The target is an Acb2/Tad1 hairpin domain-containing protein from Actinomycetes.

Target sequence: MTPEEIERRFGYHPADTPERVAAHEEVRAACRDLALLFDGRLPKGREKALALTLCEQAMFWANAAVARESREKS

Starting minibinder sequence: SLEVLKIALEALQKILSEGGSQMPEEIQGVLQSKINFLQEIIAMDDDGDDSLVIQQLIQSLRAMAAYPDVPEEMKEKMRALAEELAQV

Predicted complex (target, then binder):
């Protein structure tokens, strides 16, 4: 059994490319920065809670878009 | 209005529990995020207007139900909850 055949049959196969990993990280960092801005500048209340939640949901939907692209190309 | 929020919270928790790992990780995140938000609004127990909260929830449910790889049974539950909330 060749080293190439062993790697093919038993080797690690990463789920994401470095490009997709970077996209997820950039989205997370941008949303975190926006959430910090809201948390520091907005008055306590329902609207602040909603703004922070919408920021978090934007992060999850952006990640969903990146993940859907990966699934369509694979 | 508070009763509607509690009903929605319970329904979202049930959808997340029943669908679990059968749903995309990102959809699980959206559900958990909305559950956390409703718990926070309910805990505030203020006289705030819930209509915007309910409308946002309806839109989120419909968006999740349109997302690929969500099991059809879960999509049906999401649509049913959105329709129920639209009647309030």
């Amino acid at each position: 059994m060749t080293p190439e055949e062993i790697e093919r049959r038993f080797g690690y196969h990463p789920a994401d490319t470095p490009e997709r990993v970077a996209a997820h990280e950039e989205v997370r960092a941008a949303c975190r920065d926006l959430a910090l801005l809201f948390d520091g500048r907005l008055p306590k209340g329902r609207e602040k809670a909603l703004a922070l939640t919408l920021c978090e949901q934007a992060m999850f939907w952006a990640n969903a878009a990146v993940a859907r692209e990966s699934r369509e190309k694979s | 209005s508070l009763e509607v929020l509690k009903i929605a919270l319970e329904a979202l928790q049930k959808i997340l529990s029943e669908g679990g790992s059968q749903m995309p990780e990102e959809i699980q995140g959206v559900l958990q995020s909305k559950i956390n938000f409703l718990q926070e609004i309910i805990a505030m127990d203020d006289d705030g207007d819930d209509s915007l909260v309910i409308q946002q929830l309806i839109q989120s449910l419909r968006a999740m139900a349109a997302y690929p790889d969500v099991p059809e049974e879960m999509k049906e539950k999401m649509r049913a909850l959105a329709e129920e909330l639209a009647q309030v």

None of these binders has been made or tested, so all structures and binding effects are computed rather than measured.

The first round changes binder Glu26 to Phe, Phe37 to Leu and Leu52 to Ala. On helix 2, Glu26 lies against target Asn63 and Ala64, and Phe37 against target Ala49, Leu50 and Thr53; Leu52, on helix 3, has no steady contact. Computed binding goes up, and the variant becomes the template, the design on which further substitutions are made. Phe26 meets target Phe60, Trp61 and Ala64, Leu37 keeps its predecessor's partners, and Ala52 grazes target Leu50. Aromatic packing plausibly outweighs a few contacts lost elsewhere, though no substitution is isolated.

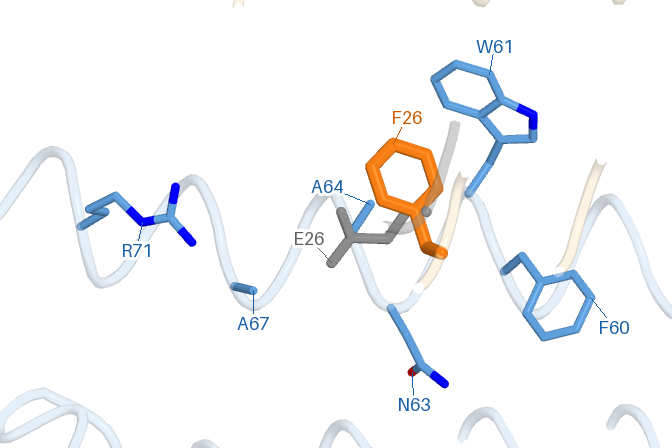
Glu26 to Phe, old side chain gray and new orange, with target Phe60, Trp61, Asn63 and Ala64 in blue. The close-ups each come from a single predicted structure, whose polar contacts are dashed; the text goes by what most predictions agree on, which may be fewer bonds.

Round 2 tries Ser21 to Asn, Ser33 to Asn and Asp49 to Asn. Ser33, on helix 2, hydrogen-bonds to target Glu56; in the loops, Ser21 has no lasting contact and Asp49 brushes target Arg46. Predicted binding is about the same, so the template stands. Asn33 keeps the bond and adds one to the backbone of target Thr53, with no evident net benefit.

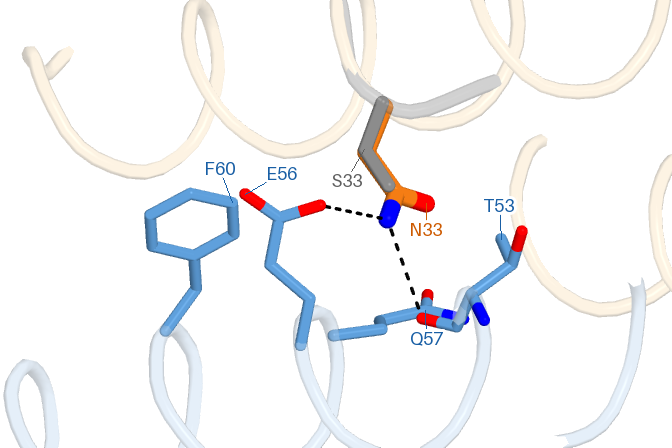
Ser33 to Asn, with target Thr53, Glu56 and Gln57.

Round 3 makes one substitution in helix 2, Val30 to Ile. The valine touches target Phe60, and its backbone hydrogen-bonds to target Gln57. The variant comes out ahead in the prediction and becomes the template. Ile30 nestles against target Gln57, Phe60 and Trp61, while binder Ser60 now bonds to Gln57. The extra methyl group probably fills this largely aromatic patch better.

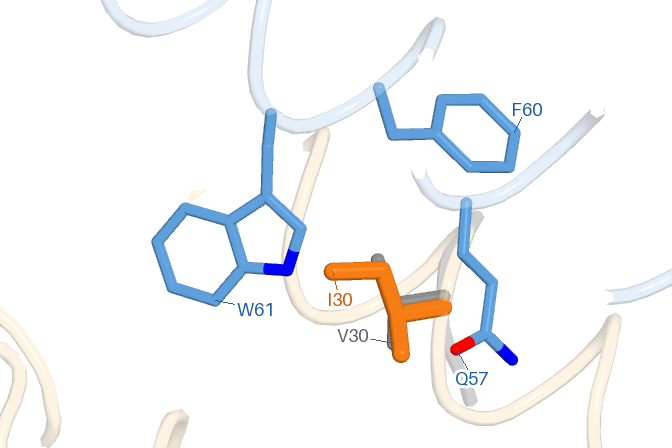
Val30 to Ile, with target Gln57, Phe60 and Trp61.

Round 4 pairs Met44 to Arg with Asp50 to Pro. Met44, on helix 2, rests on target Gly45 and Arg46, and loop residue Asp50 forms a salt bridge with that arginine. The pair is predicted to impair binding severely and is dropped. No reliable bound arrangement emerges, possibly because a positive charge arrives beside target Arg46 just as a negative partner leaves.

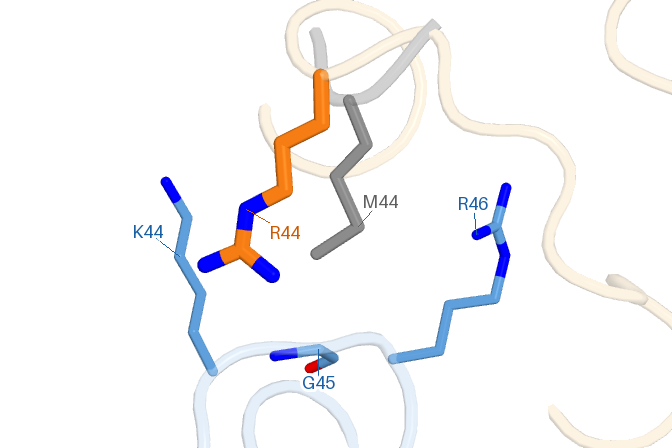
Met44 to Arg, overlaid on the template's pose, with target Lys44, Gly45 and Arg46.

Round 5 combines Ile30 to Val with Val53 to Asp. Ile30 contacts target Gln57, Phe60 and Trp61, while Val53, on helix 3, skims target Leu50. Computed binding goes down sharply. Asp53 gains a salt bridge to target Arg46, but binder Ser60 loses its hydrogen bond. Undoing round 3 probably explains part of the loss, and a charge beside nonpolar Leu50 may add to it.

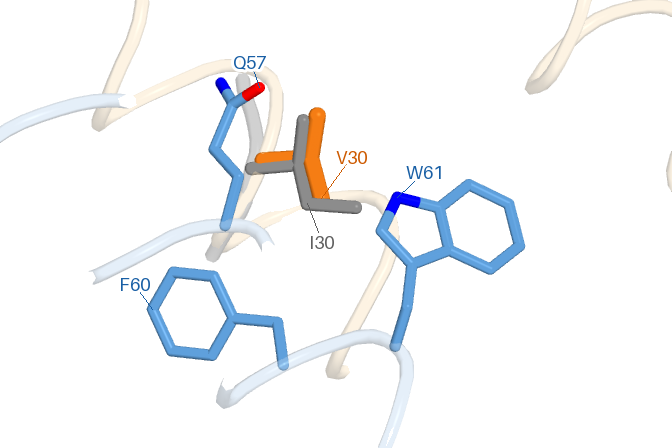
Ile30 to Val, with target Gln57, Phe60 and Trp61.

In round 6 the substitutions are Lys34 to Tyr, Asp46 to Tyr and Ala52 to Met. Lys34, on helix 2, lies along target Thr53 and Gln57, loop residue Asp46 pairs with target Arg46, and Ala52 grazes target Leu50. The result is a much poorer predicted binder. Tyr34 hydrogen-bonds to Gln57, but the Asp46 salt bridge disappears, as do hydrogen bonds from binder Ser33 and Ser60. These losses may outweigh the gain.

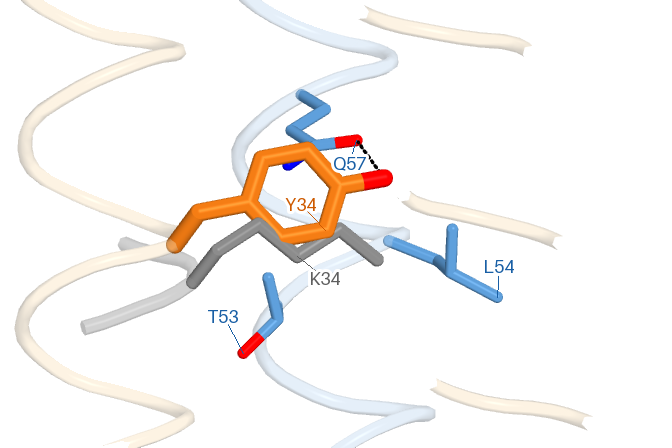
Lys34 to Tyr, with target Thr53, Leu54 and Gln57.

Round 7 changes Phe26 to Glu, Ile30 to Val and Met44 to Asp. The first two cover target Phe60 and Trp61, and Met44 covers target Gly45 and Arg46. This variant comes out far behind in the prediction and cannot be placed with confidence. Removing nonpolar surface from both ends of helix 2 is a likely cause.

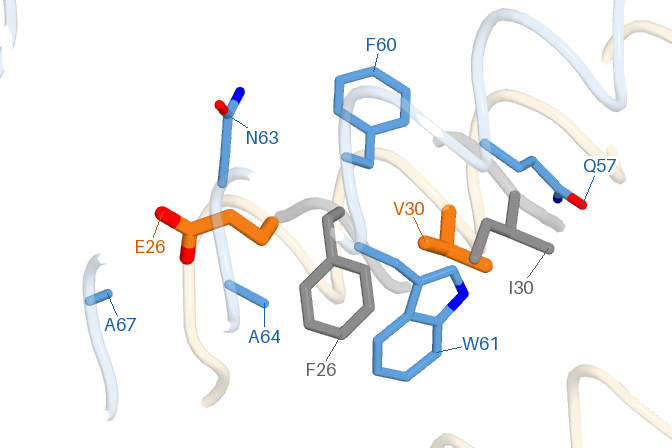
Phe26 to Glu and Ile30 to Val, with target Gln57, Phe60, Trp61 and Ala64.

Round 8 takes Asp49 to Gln and Ala52 to Met, at positions that only brush target Arg46 and Leu50, respectively. Together they are predicted to be very harmful. The new residues make the same faint contacts, so the interface offers no clear explanation.

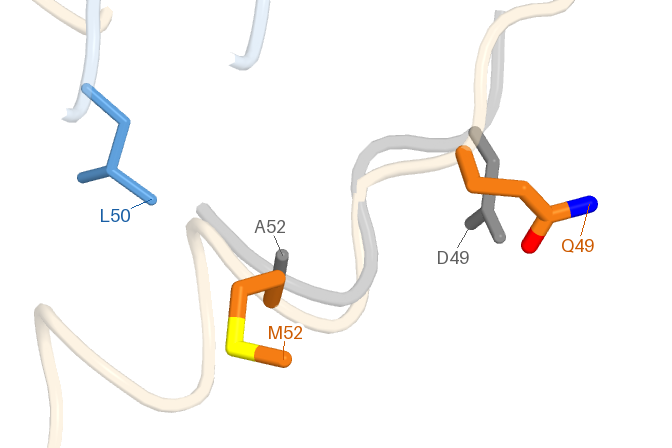
Ala52 to Met and Asp49 to Gln, with target Leu50.

Round 9 introduces Ile30 to Trp, Lys34 to Thr and Gly48 to Ser. Ile30 sits against target Gln57, Phe60 and Trp61, Lys34 against target Thr53 and Gln57, and loop residue Gly48 just reaches target Arg46. Computed binding goes far down. Trp30 and Thr34 both hydrogen-bond to Gln57, and Ser48 leans on Arg46, but position 30 loses its aromatic partners. Tryptophan may be too large for the space isoleucine fills.

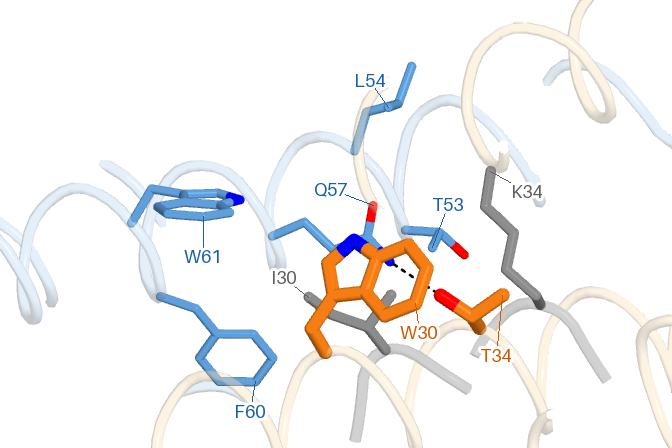
Ile30 to Trp and Lys34 to Thr, with target Thr53, Gln57, Phe60 and Trp61.

Round 10 tests Leu37 to Lys alone. The leucine contacts target Ala49, Leu50 and Thr53. The substitution is predicted to impair binding greatly, leaving no dependable model of the complex. This mostly nonpolar patch probably cannot repay the cost of stripping water from a charged amine.

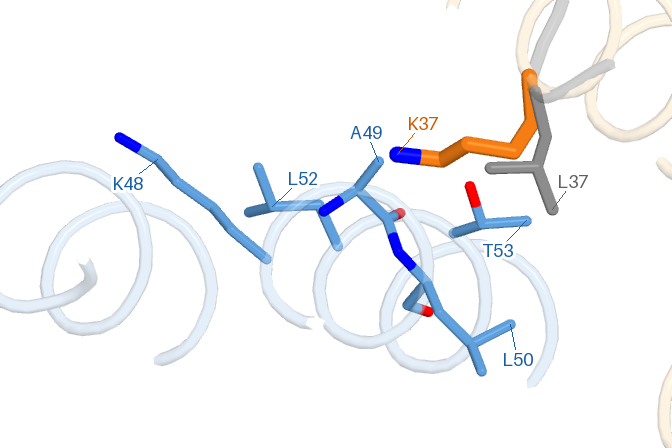
Leu37 to Lys, overlaid on the template's pose, with target Ala49, Leu50 and Thr53.

Round 11 alters the loop with Asp46 to Trp and Gly48 to Tyr. Asp46 forms a salt bridge to target Arg46, which Gly48 touches lightly. The variant is a far poorer predicted binder, and its position on the target is uncertain. Losing the charge pair, as in round 6, may matter, and two bulky rings could also distort the loop.

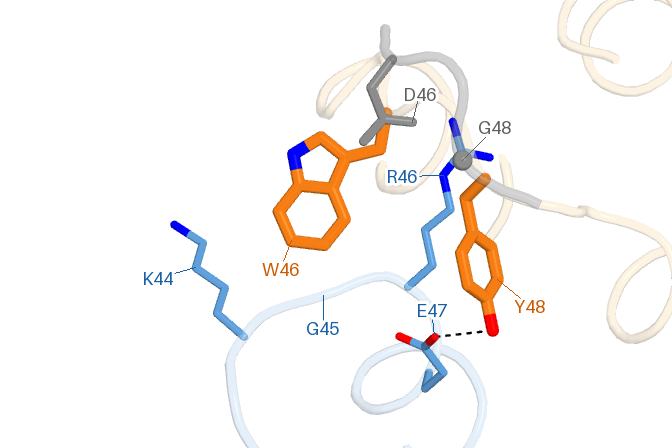
Asp46 to Trp and Gly48 to Tyr, with target Gly45, Arg46 and Glu47.

Round 12 brings Gly29 to Trp, Met44 to Thr and Gln56 to Ile. Gly29, on helix 2, skims target Phe60; Met44 rests on target Gly45 and Arg46; Gln56, on helix 3, meets target Leu50 and Leu54. Computed binding drops steeply. With no trustworthy complex to inspect, crowding by tryptophan and loss of methionine packing are only candidate causes.

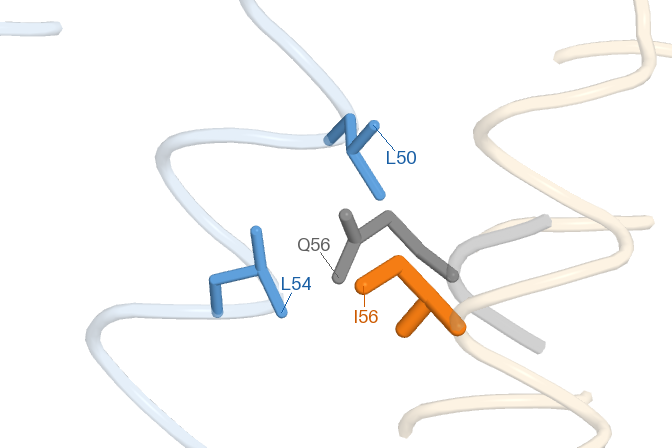
Gln56 to Ile, with target Leu50 and Leu54.

Round 13 changes Phe26 to Pro, Asp50 to Thr and Ala63 to Phe. Phe26 covers target Phe60, Trp61 and Ala64, Asp50 pairs with target Arg46, and Ala63, on helix 3, grazes target Trp61. The prediction puts this variant far behind, without a convincing placement. An aromatic anchor and a salt-bridging acid are both removed, and proline may also disturb helix 2.

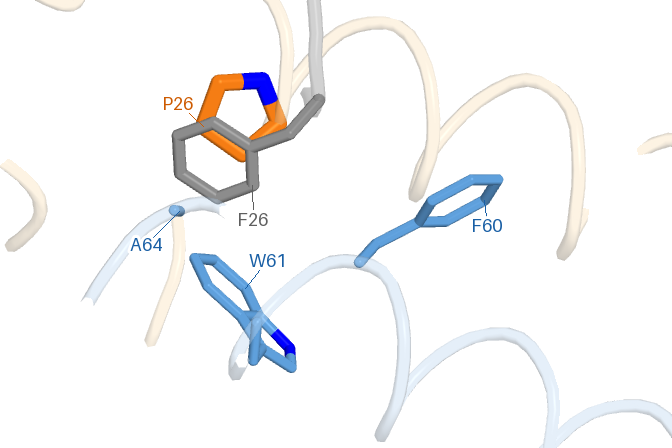
Phe26 to Pro, with target Phe60, Trp61 and Ala64.

Round 14, still on the template from round 3, makes Lys34 to Asp and Gln56 to Ser. Lys34 lies along target Thr53 and Gln57, and Gln56 along target Leu50 and Leu54. Computed binding goes up substantially, and both substitutions enter the template. Asp34 and binder Ser33 now hydrogen-bond to Gln57, while Ser56 makes only slight contact. Tyr34 and Thr34 also bonded to Gln57 in losing variants, so that bond alone is an unlikely explanation. The two shorter side chains may together let the helices settle better.

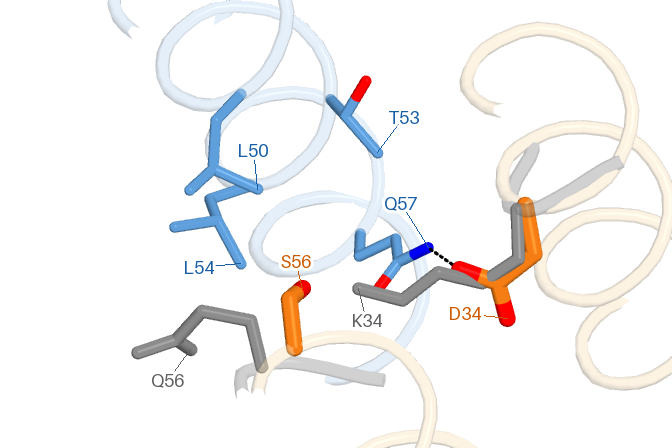
Lys34 to Asp and Gln56 to Ser, with target Leu50, Thr53, Leu54 and Gln57.

Round 15 tries Gly29 to Gln, Gly48 to Ser and Asp49 to Ile. Gly29 lightly touches target Phe60, as the other two do target Arg46. The combination is predicted to be highly harmful, and no reliable complex results. Such faint original contacts explain little, though the glycines may allow a close approach or a particular loop shape.

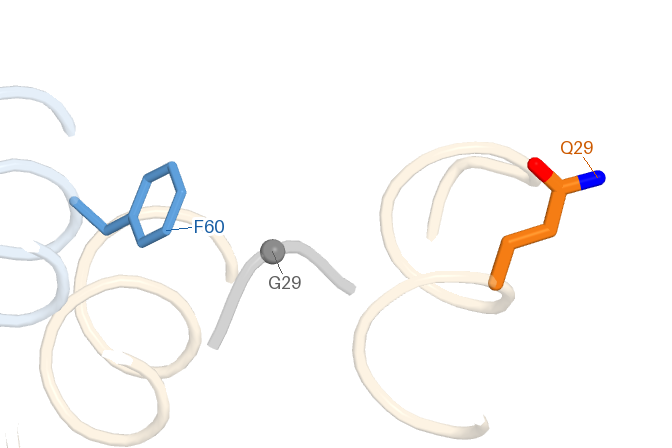
Gly29 to Gln, overlaid on the template's pose, with target Phe60.

Round 16 couples Ser33 to Thr with Met44 to Gly. Ser33 hydrogen-bonds to target Glu56 and Gln57, and Met44 lies over target Gly45 and Arg46. The variant comes out behind in the prediction. Thr33 keeps the Gln57 bond but trades the other for packing against target Glu56 and Phe60, while Gly44 has no steady contact. Either loss could be responsible, despite new loop contacts with Arg46.

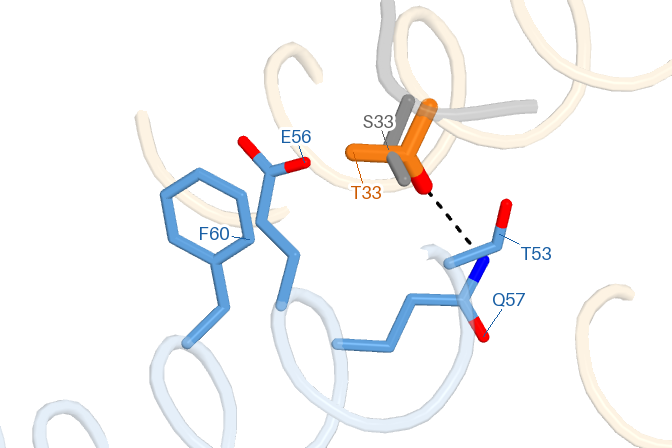
Ser33 to Thr, with target Glu56, Gln57 and Phe60.

Round 17 makes Leu2 to Lys, Ala11 to Gly and Tyr67 to Asp. The first two, on helix 1, have no lasting target contact, and loop residue Tyr67 leans on target Trp61. The set is predicted to improve binding and joins the template. Asp67 and binder Asp69 form salt bridges with target Arg68, which binder Phe26 now also touches. These gains plausibly outweigh any repulsion between Lys2 and nearby target Arg46, although the three effects are not separated.

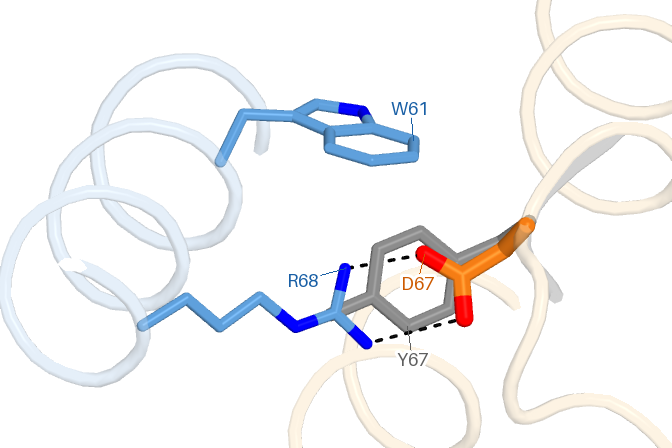
Tyr67 to Asp, with target Trp61 and Arg68.

Round 18 changes only Phe26 to Gln. The ring contacts target Phe60, Trp61, Ala64 and Arg68. Computed binding goes down, and the template is retained. Gln26 reaches target Phe60, Asn63 and Ala64 but misses Trp61 and Arg68, supporting the inference that an aromatic ring suits this patch better than a polar side chain.

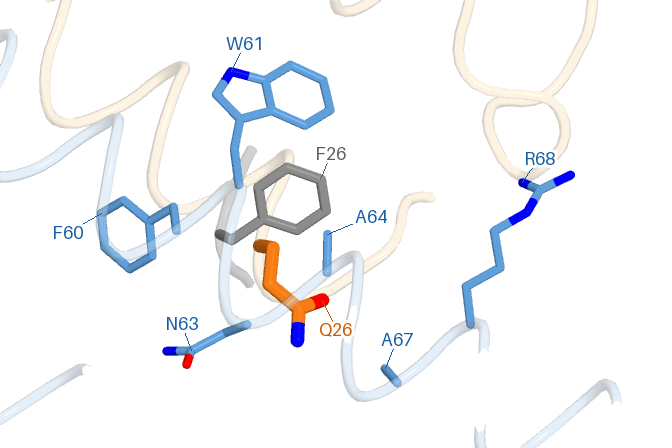
Phe26 to Gln, with target Phe60, Trp61, Ala64 and Arg68.

The best design overall is the template from round 17, a far better predicted binder than the start, with a confidently modelled interface. It carries the substitutions of rounds 1, 3, 14 and 17.

Final sequence: SKEVLKIALEGLQKILSEGGSQMPEFIQGILQSDINLLQEIIAMDDDGDDSAVIQSLIQSLRAMAADPDVPEEMKEKMRALAEELAQV

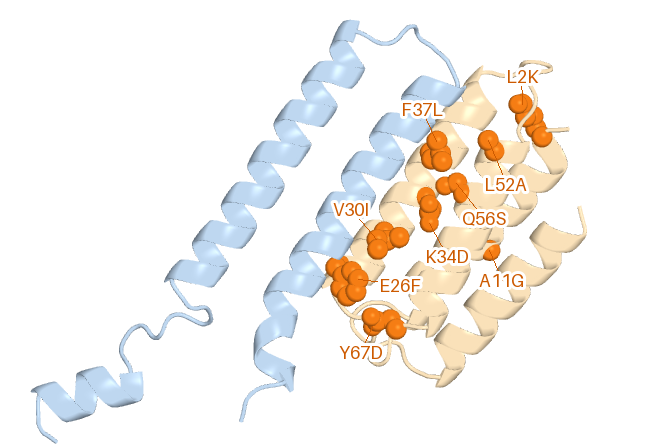
The final complex, with the target pale blue, the binder pale orange and side chains that differ from the start as orange spheres.

The predictions favor a binder whose helix 2 presents nonpolar anchors: an aromatic ring at 26 and isoleucine at 30 for target Phe60 and Trp61, and leucine at 37 for target Ala49, Leu50 and Thr53. Single substitutions support these three choices. Combined substitutions suggest keeping Met44 against target Gly45 and Arg46, short polar Ser33 and Asp34 facing target Glu56 and Gln57, and small residues at binder positions 52 and 56.

In the loops, the predictions favor acids: Asp46 and Asp50 for target Arg46, and Asp67 and Asp69 for the region of target Arg68 and Arg71. They disfavor lysine at 37 and glutamine at 26 and, less certainly, tryptophan at 30, replacing the glycines at 29 and 48, or removing the acids that pair with target Arg46. An added hydrogen bond or salt bridge does not by itself ensure better predicted binding, particularly when nonpolar packing is lost alongside it.